# Reading the interface of a minibinder against ribonuclease P protein component 1

The starting design is a helical minibinder of 86 residues, modelled against ribonuclease P protein component 1 from Halococcus.

Starting design: MVDYSKLSEEEFELAIRLMDYLVDAVYPANRRRARRLIRRLRRRGVAPEFVDLAEEFLRTGSNDLQNQLNENAEAADVALRRKRAQ

Target: MAPTAETVARHELRGLQTRVAAASNGSLVGIEGSVVSESENTLVVEQGERTKRVPKAGATFEFALEGEHATVAGERLVAPPARRTETTGDSKWR

In silico complex, binder last:
Amino acid sequence: MAPTAETVARHELRGLQTRVAAASNGSLVGIEGSVVSESENTLVVEQGERTKRVPKAGATFEFALEGEHATVAGERLVAPPARRTETTGDSKWR
Amino acid sequence: MVDYSKLSEEEFELAIRLMDYLVDAVYPANRRRARRLIRRLRRRGVAPEFVDLAEEFLRTGSNDLQNQLNENAEAADVALRRKRAQ
Repeated sequence: MAPTAETVARHELRGLQTRVAAASNGSLVGIEGSVVSESENTLVVEQGERTKRVPKAGATFEFALEGEHATVAGERLVAPPARRTETTGDSKWR
Repeated sequence: MVDYSKLSEEEFELAIRLMDYLVDAVYPANRRRARRLIRRLRRRGVAPEFVDLAEEFLRTGSNDLQNQLNENAEAADVALRRKRAQ
């Protein structure tokens, strides 16, 4: 199922194309690629042959979605992926 | 830069876990976990330069130190991929 700008923070992020649009550590801005892994506090982005670890907190991520881009404050993504993808009443895994 | 070719897979896992706790060390639980891993790595003599950077980052929150830690994590990932490809 494809996420929308309103649902992406509750969606599985692996496989999405992302770009770091802003970060408290400016050296991270512009990291761009496919999300290959995430942990509670970290998003791992594959950029070419390299992987870059980006803290979720303090960064703003732009996700390329079907027909739109979604800008998400990384603080909204802090949580284990299984827990973050739960929604009110919609989770199959509750 | 640390020579990650000498680390066991357990030691790689500890270093990567330390990075995840350091990223959001504003939370006391993450700070405690990071300090515990730092002590463990120091006791074993594993990656002392990386551990020194991690400890200083806990004290200062410096962006330069964060960048150095990220470069070490990337080097660790490359070294691990080489080991698994053999």

Binder helix 1 lies against target Ser39, Asn41, Thr42, Arg53 and Pro55. Helix 4 reaches from target Asn25 and Ser27 to a positively charged strand running from Arg50 to Arg53. All structures and binding outcomes here are computational estimates, and none has been measured.

Each variant is compared with the reference, the best design up to that point. Substitutions always refer to the binder.

## 1. N30S/E74I

What follows from N30S in helix 2 together with E74I in helix 4?

Prediction: The variant ranks lower. Binder Glu74 forms salt bridges with target Arg50 and Lys52, which isoleucine cannot make, while binder Asn30 only grazes target Asn41. Lost charge pairing is plausible, but the variant cannot be placed reliably and neither substitution is isolated.

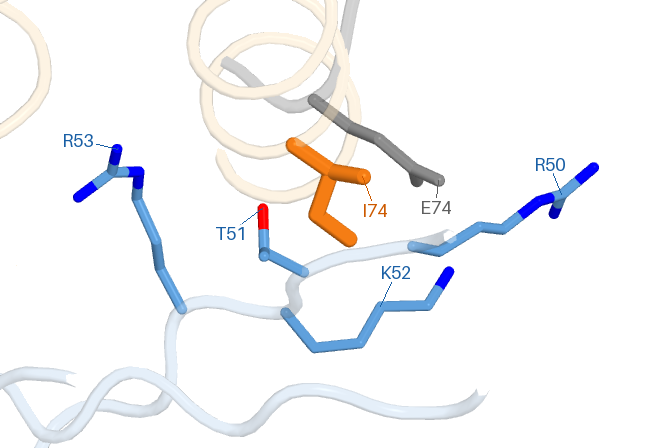
E74I is overlaid on the reference pose near target Arg50 and Lys52, with the old side chain gray, the new one orange and target residues blue. These views use one predicted model apiece and draw its polar contacts as dashes; the text counts only contacts that most of the models share.

## 2. V23M

How does V23M in helix 1 fare?

Prediction: Predicted affinity increases greatly. Valine rests against target Asn41 and Pro55, and methionine also reaches Thr42 and Arg53. Its longer, flexible chain probably fills this patch more completely. This variant becomes the reference.

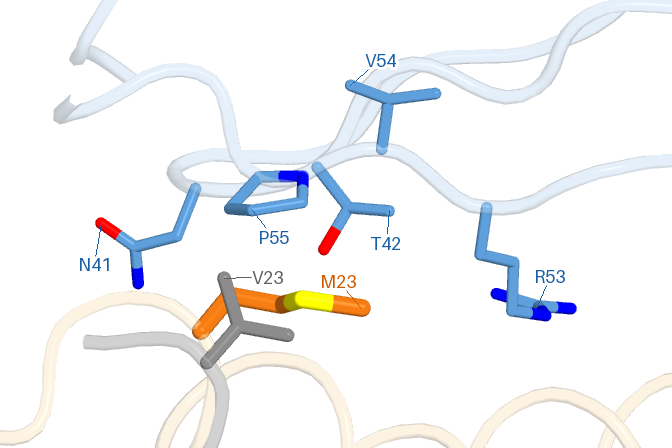
V23M is shown with target Asn41, Thr42, Arg53 and Pro55.

## 3. D20L

What does D20L do in helix 1?

Prediction: It is expected to hurt severely. Binder Asp20 hydrogen-bonds to target Ser39 and Thr42 and to the backbone of Asn41 and Thr42. Leucine's side chain cannot accept these bonds, which may be why no dependable pose emerges.

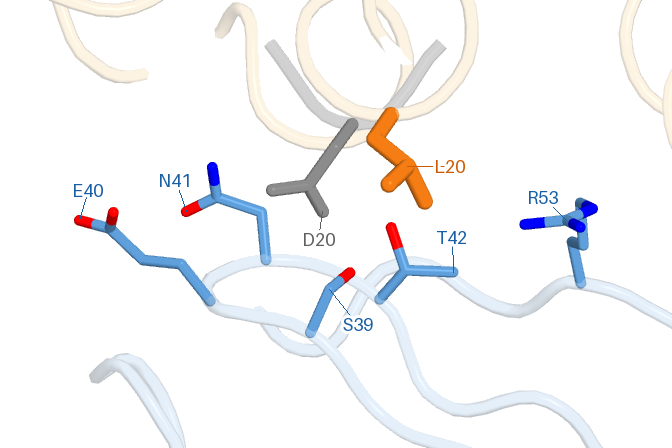
D20L is overlaid on the reference pose beside target Ser39, Asn41 and Thr42.

## 4. I16V/N67I

Where does I16V/N67I, spanning helices 1 and 4, rank?

Prediction: It ranks far lower, and its placement is uncertain. In the reference, binder Ile16 only brushes target Arg53, whereas binder Asn67 hydrogen-bonds to target Asn25 and Ser27. Losing those bonds could matter, though the two effects cannot be separated.

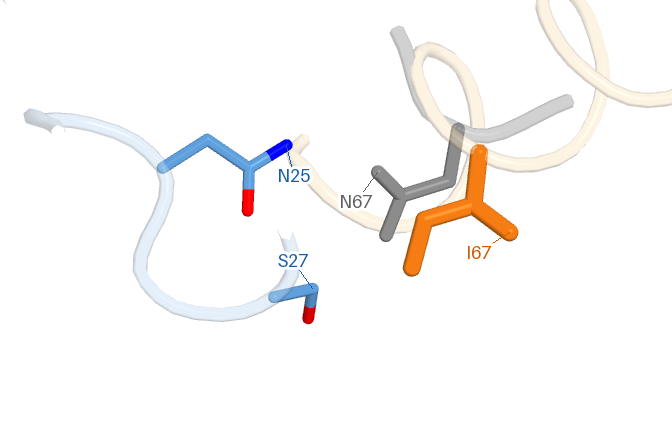
N67I appears beside target Asn25 and Ser27.

## 5. N63Q/R81V

What happens with N63Q/R81V, at opposite ends of helix 4?

Prediction: This is a much poorer predicted binder. Binder Asn63 lies against target Asn25, and binder Arg81 hardly meets target Thr51. The variant has no reliable pose, and these modest contacts do not explain so large a drop.

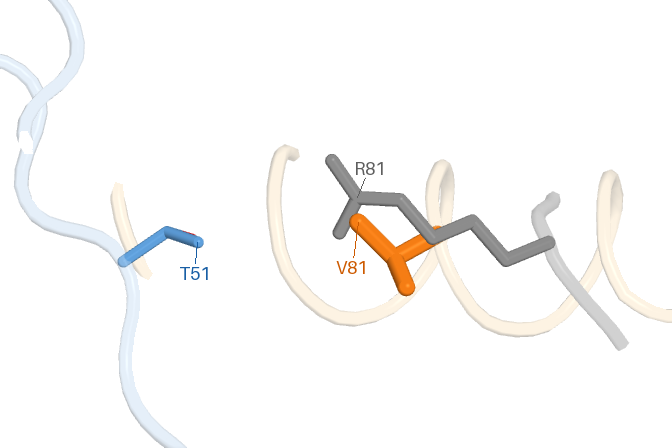
R81V is shown with target Thr51.

## 6. D24G/A73M

How do D24G in helix 1 and A73M in helix 4 perform together?

Prediction: They are expected to help greatly. Binder Gly24 gives up most of aspartate's contact with target Asn41, while binder Met73 settles against target Arg53, which alanine scarcely reaches. Binder Asp20 and Asn30 gain hydrogen bonds to target Asn41, and binder Tyr27 meets target Ala57. Neither substitution can be credited alone, and both enter the reference.

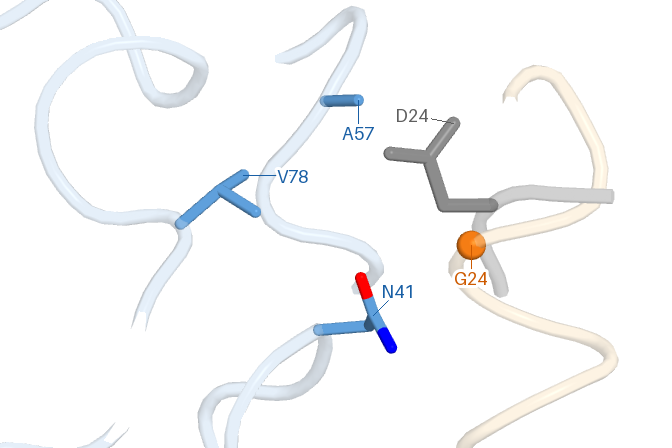
D24G appears with target Asn41, Ala57 and Val78.

## 7. M23Q

What is the effect of M23Q?

Prediction: Predicted affinity is about unchanged, and the reference keeps methionine. Glutamine retains contact with target Asn41, Thr42 and Pro55 but not Arg53, whose backbone also loses its hydrogen bond from binder Asn70. Length and flexibility may count for more here than hydrophobicity.

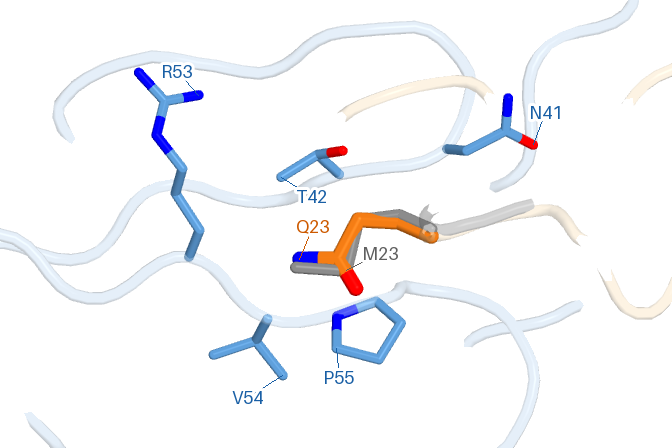
M23Q is shown with target Asn41, Thr42, Arg53 and Pro55.

## 8. M23F/Q66I

How does M23F/Q66I, across helices 1 and 4, compare?

Prediction: It ranks lower. Binder Phe23 trades contact with target Asn41 for Val54, and binder Ile66 loses glutamine's hydrogen bond to target Asn25. Binder Tyr27 also leaves target Ala57. Either substitution could be responsible.

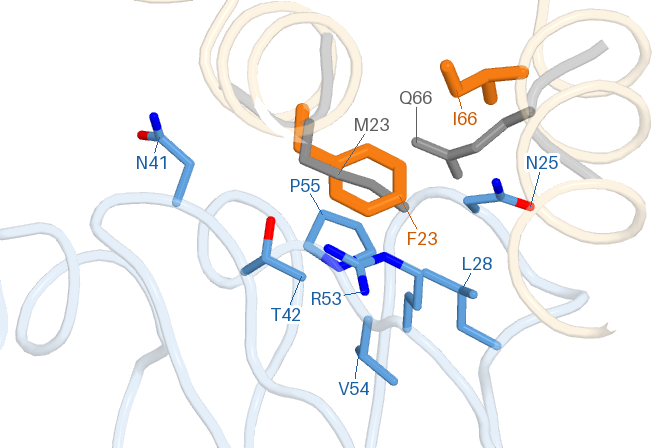
M23F/Q66I appears with target Asn25, Asn41, Val54 and Pro55.

## 9. M73S

What comes of M73S in helix 4?

Prediction: Predicted affinity decreases sharply. Methionine lies against target Arg53, which serine hardly reaches. Serine may give up that packing without supplying a useful interaction in return.

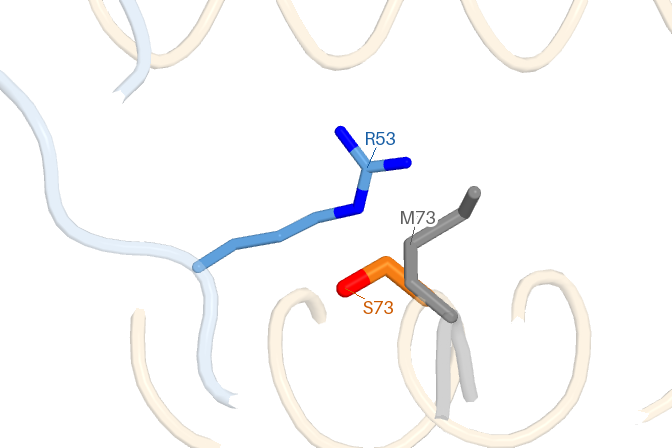
M73S is shown beside target Arg53.

## 10. Q66M

How does the design respond to Q66M?

Prediction: It becomes a poorer predicted binder. Glutamine's amide hydrogen-bonds to target Asn25, whereas methinine's nonpolar chain finds no lasting partner, and binder Tyr27 loses contact with target Ala57. Similar length apparently cannot replace the amide.

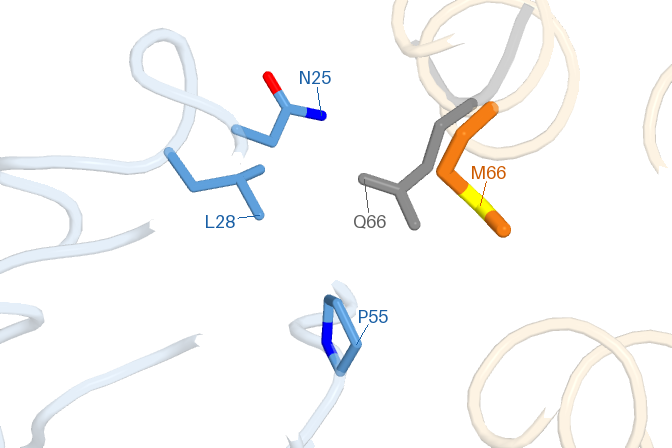
Q66M appears with target Asn25, Leu28 and Pro55.

## 11. D20A

Where does D20A rank?

Prediction: It ranks lower. The binder adopts a different pose, with Ala20 against target Arg14 and Val36 in place of aspartate's hydrogen bonds to target Ser39, Asn41 and Thr42. This suggests that the network helps set the binder's position.

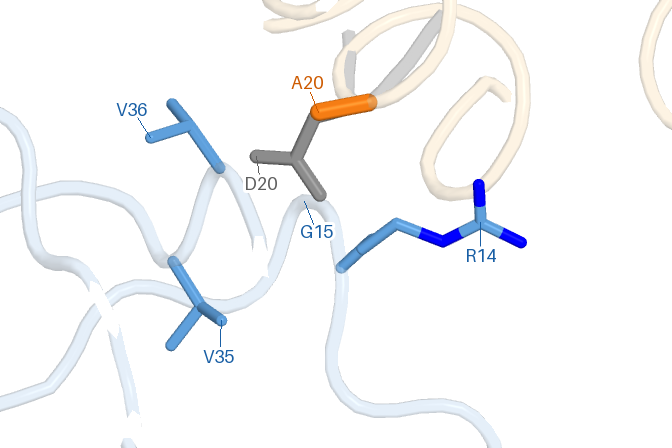
D20A is shown near target Arg14 and Val36, with the reference binder overlaid on the variant's pose.

## 12. Q66F

What does an aromatic ring do in Q66F?

Prediction: It is expected to hurt. Phenylalanine contacts target Pro55, and binder Met23 gains target Val54, but the hydrogen bond to target Asn25 is gone. The added packing seems insufficient to repay that loss.

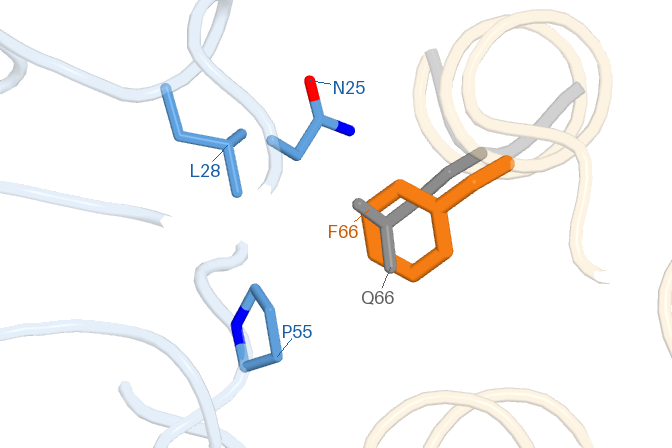
Q66F appears with target Asn25, Leu28 and Pro55.

## 13. M73G

What happens when M73G removes a side chain?

Prediction: The variant ranks higher and becomes the reference. Methionine's packing against target Arg53 gives way to a hydrogen bond from the glycine backbone, and binder Asn70 gains contact with target Lys52. Since serine fares poorly, merely being smaller is not enough. Having no side chain may let the backbone approach more closely.

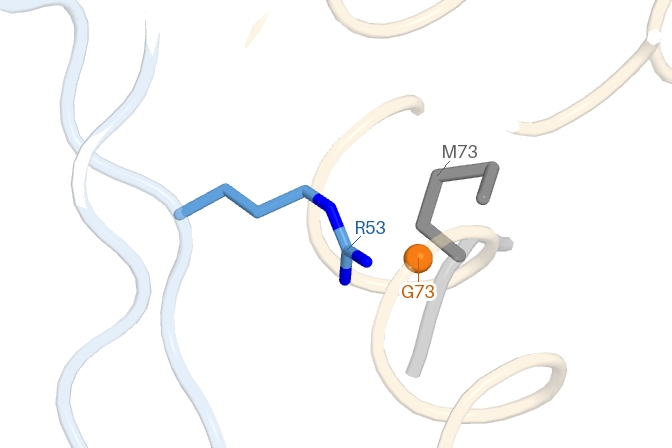
M73G is shown beside target Arg53.

## 14. E74L

How does E74L in helix 4 fare?

Prediction: Predicted affinity decreases greatly. Glutamate lies along target Arg50 and forms a salt bridge with it, while leucine only skims target Thr51 and Arg53. Binder Asn70 also loses target Lys52. This basic strand appears to favor an acidic partner.

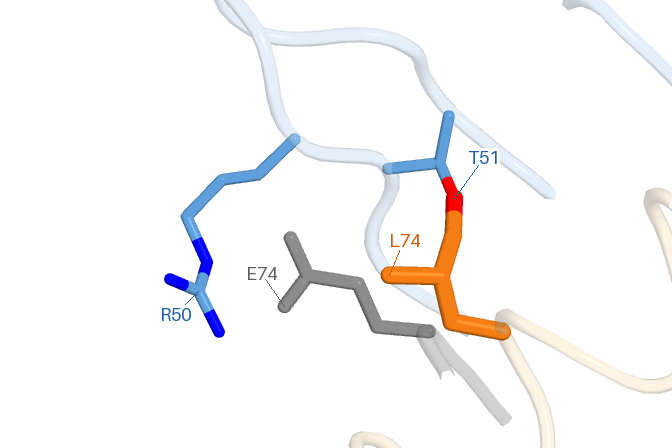
E74L appears with target Arg50 and Thr51.

## 15. G24T/E74Q

What results from two neutral polar residues in G24T/E74Q?

Prediction: The result is a much poorer predicted binder. Binder Thr24 hydrogen-bonds to target Asn41, and binder Gln74 to target Thr51. Glutamine cannot keep the salt bridge to target Arg50, although binder Glu71 forms one. Binder Asp20 loses contact with target Ser39 and the Asn41 backbone, and binder Met23 leaves target Asn41. Crowding around helix 1, the lost charge, or both may outweigh the new bonds.

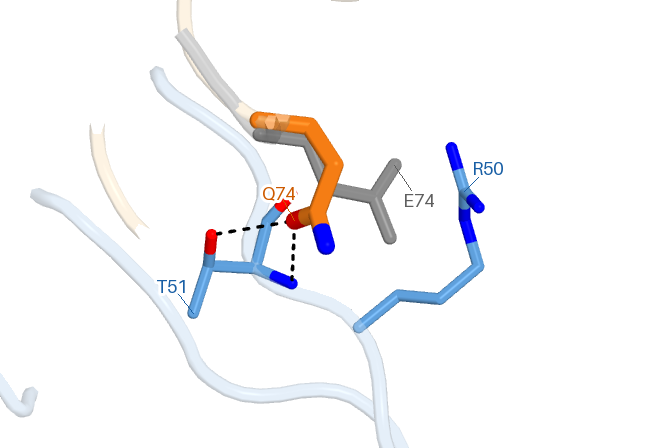
E74Q is shown with target Arg50 and Thr51.

## 16. N63D

What does adding a charge through N63D do?

Prediction: The variant ranks about the same, so the reference stands. Asparagine and aspartate both rest against target Asn25, suggesting that their shared shape matters more than charge.

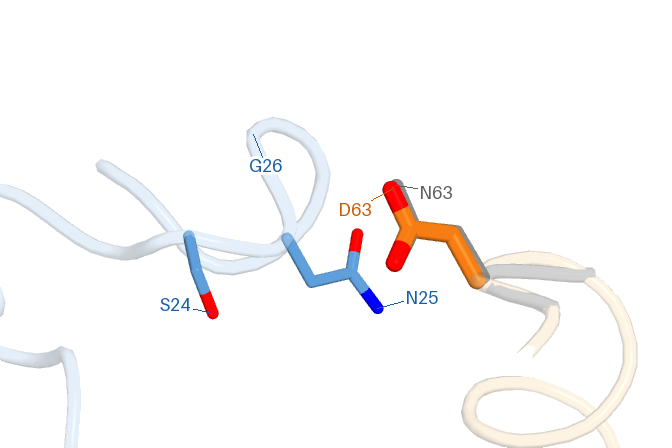
N63D appears near target Ser24, Asn25 and Gly26, with the reference binder overlaid on the variant's pose.

## 17. N70S

How does N70S affect the middle of helix 4?

Prediction: It is expected to hurt greatly. Serine keeps the hydrogen bond to the target Arg53 backbone but loses asparagine's packing against target Lys52 and Arg53. Binder Gly73 loses its bond to target Arg53, and binder Asp20 its packing with target Ser39. Asparagine's extra bulk probably helps seat the helix.

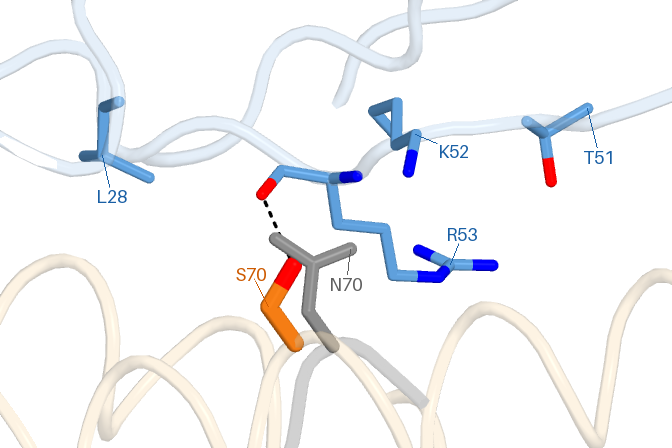
N70S is shown with target Lys52 and Arg53.

## 18. M23H

Where does M23H leave the design?

Prediction: It ranks lower. Histidine keeps methionine's contacts with target Asn41, Thr42 and Pro55 and adds a hydrogen bond to Thr42. However, binder Asp20, Tyr27 and Asn70 lose packing with target Ser39, Ala57 and Lys52, respectively. The rigid ring may disturb the wider fit.

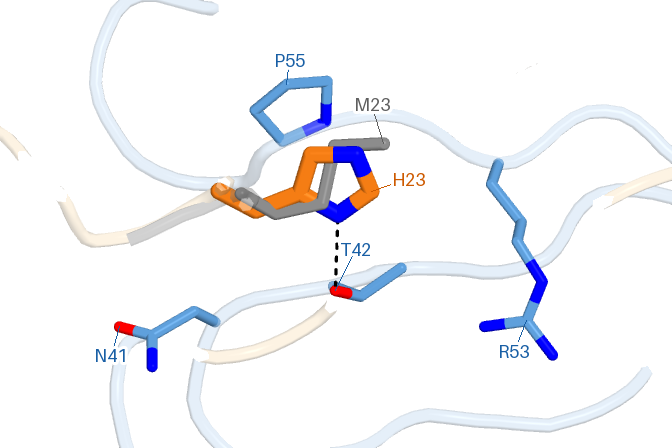
M23H appears with target Asn41, Thr42 and Pro55.

## What this target wants from a binder

The best design is variant 13, which carries V23M/D24G/A73G relative to the start. It ranks far higher than the starting design, and its interface is confidently predicted.

Final design: MVDYSKLSEEEFELAIRLMDYLMGAVYPANRRRARRLIRRLRRRGVAPEFVDLAEEFLRTGSNDLQNQLNENGEAADVALRRKRAQ

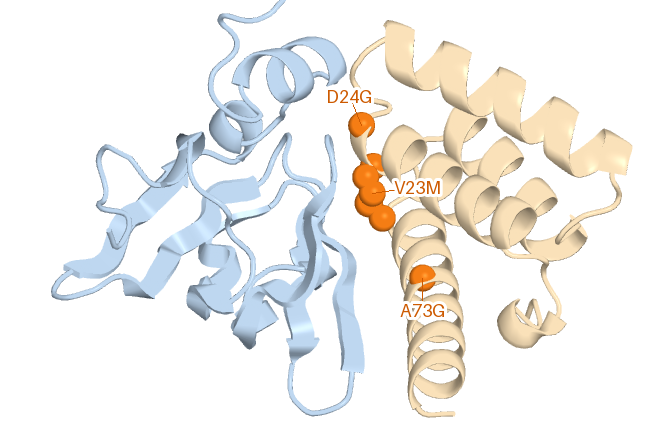
The final complex has the target in pale blue and the binder in pale orange, with orange spheres marking V23M/D24G/A73G.

On binder helix 1, the predictions favor Asp20 for hydrogen bonds to target Ser39, Asn41 and Thr42, and a long, flexible methionine or glutamine at position 23. Valine and histidine do less well there. Binder Gly24 belongs to the best design, but its own contribution is never isolated.

On helix 4, they favor binder Gln66 facing target Asn25, and binder Asn70, Gly73 and an acidic Glu74 along the target's basic strand. Binder position 63 accepts asparagine or aspartate. Binder Asn67 and Asp77 also make polar contacts, with target Asn25 and Ser27 and with target Thr51 and Arg53 respectively, though neither is tested alone.

The predictions argue against hydrophobic replacements at binder positions 20, 66 and 74, and against serine at 70 or 73. A new contact is best judged alongside those it displaces across the whole interface.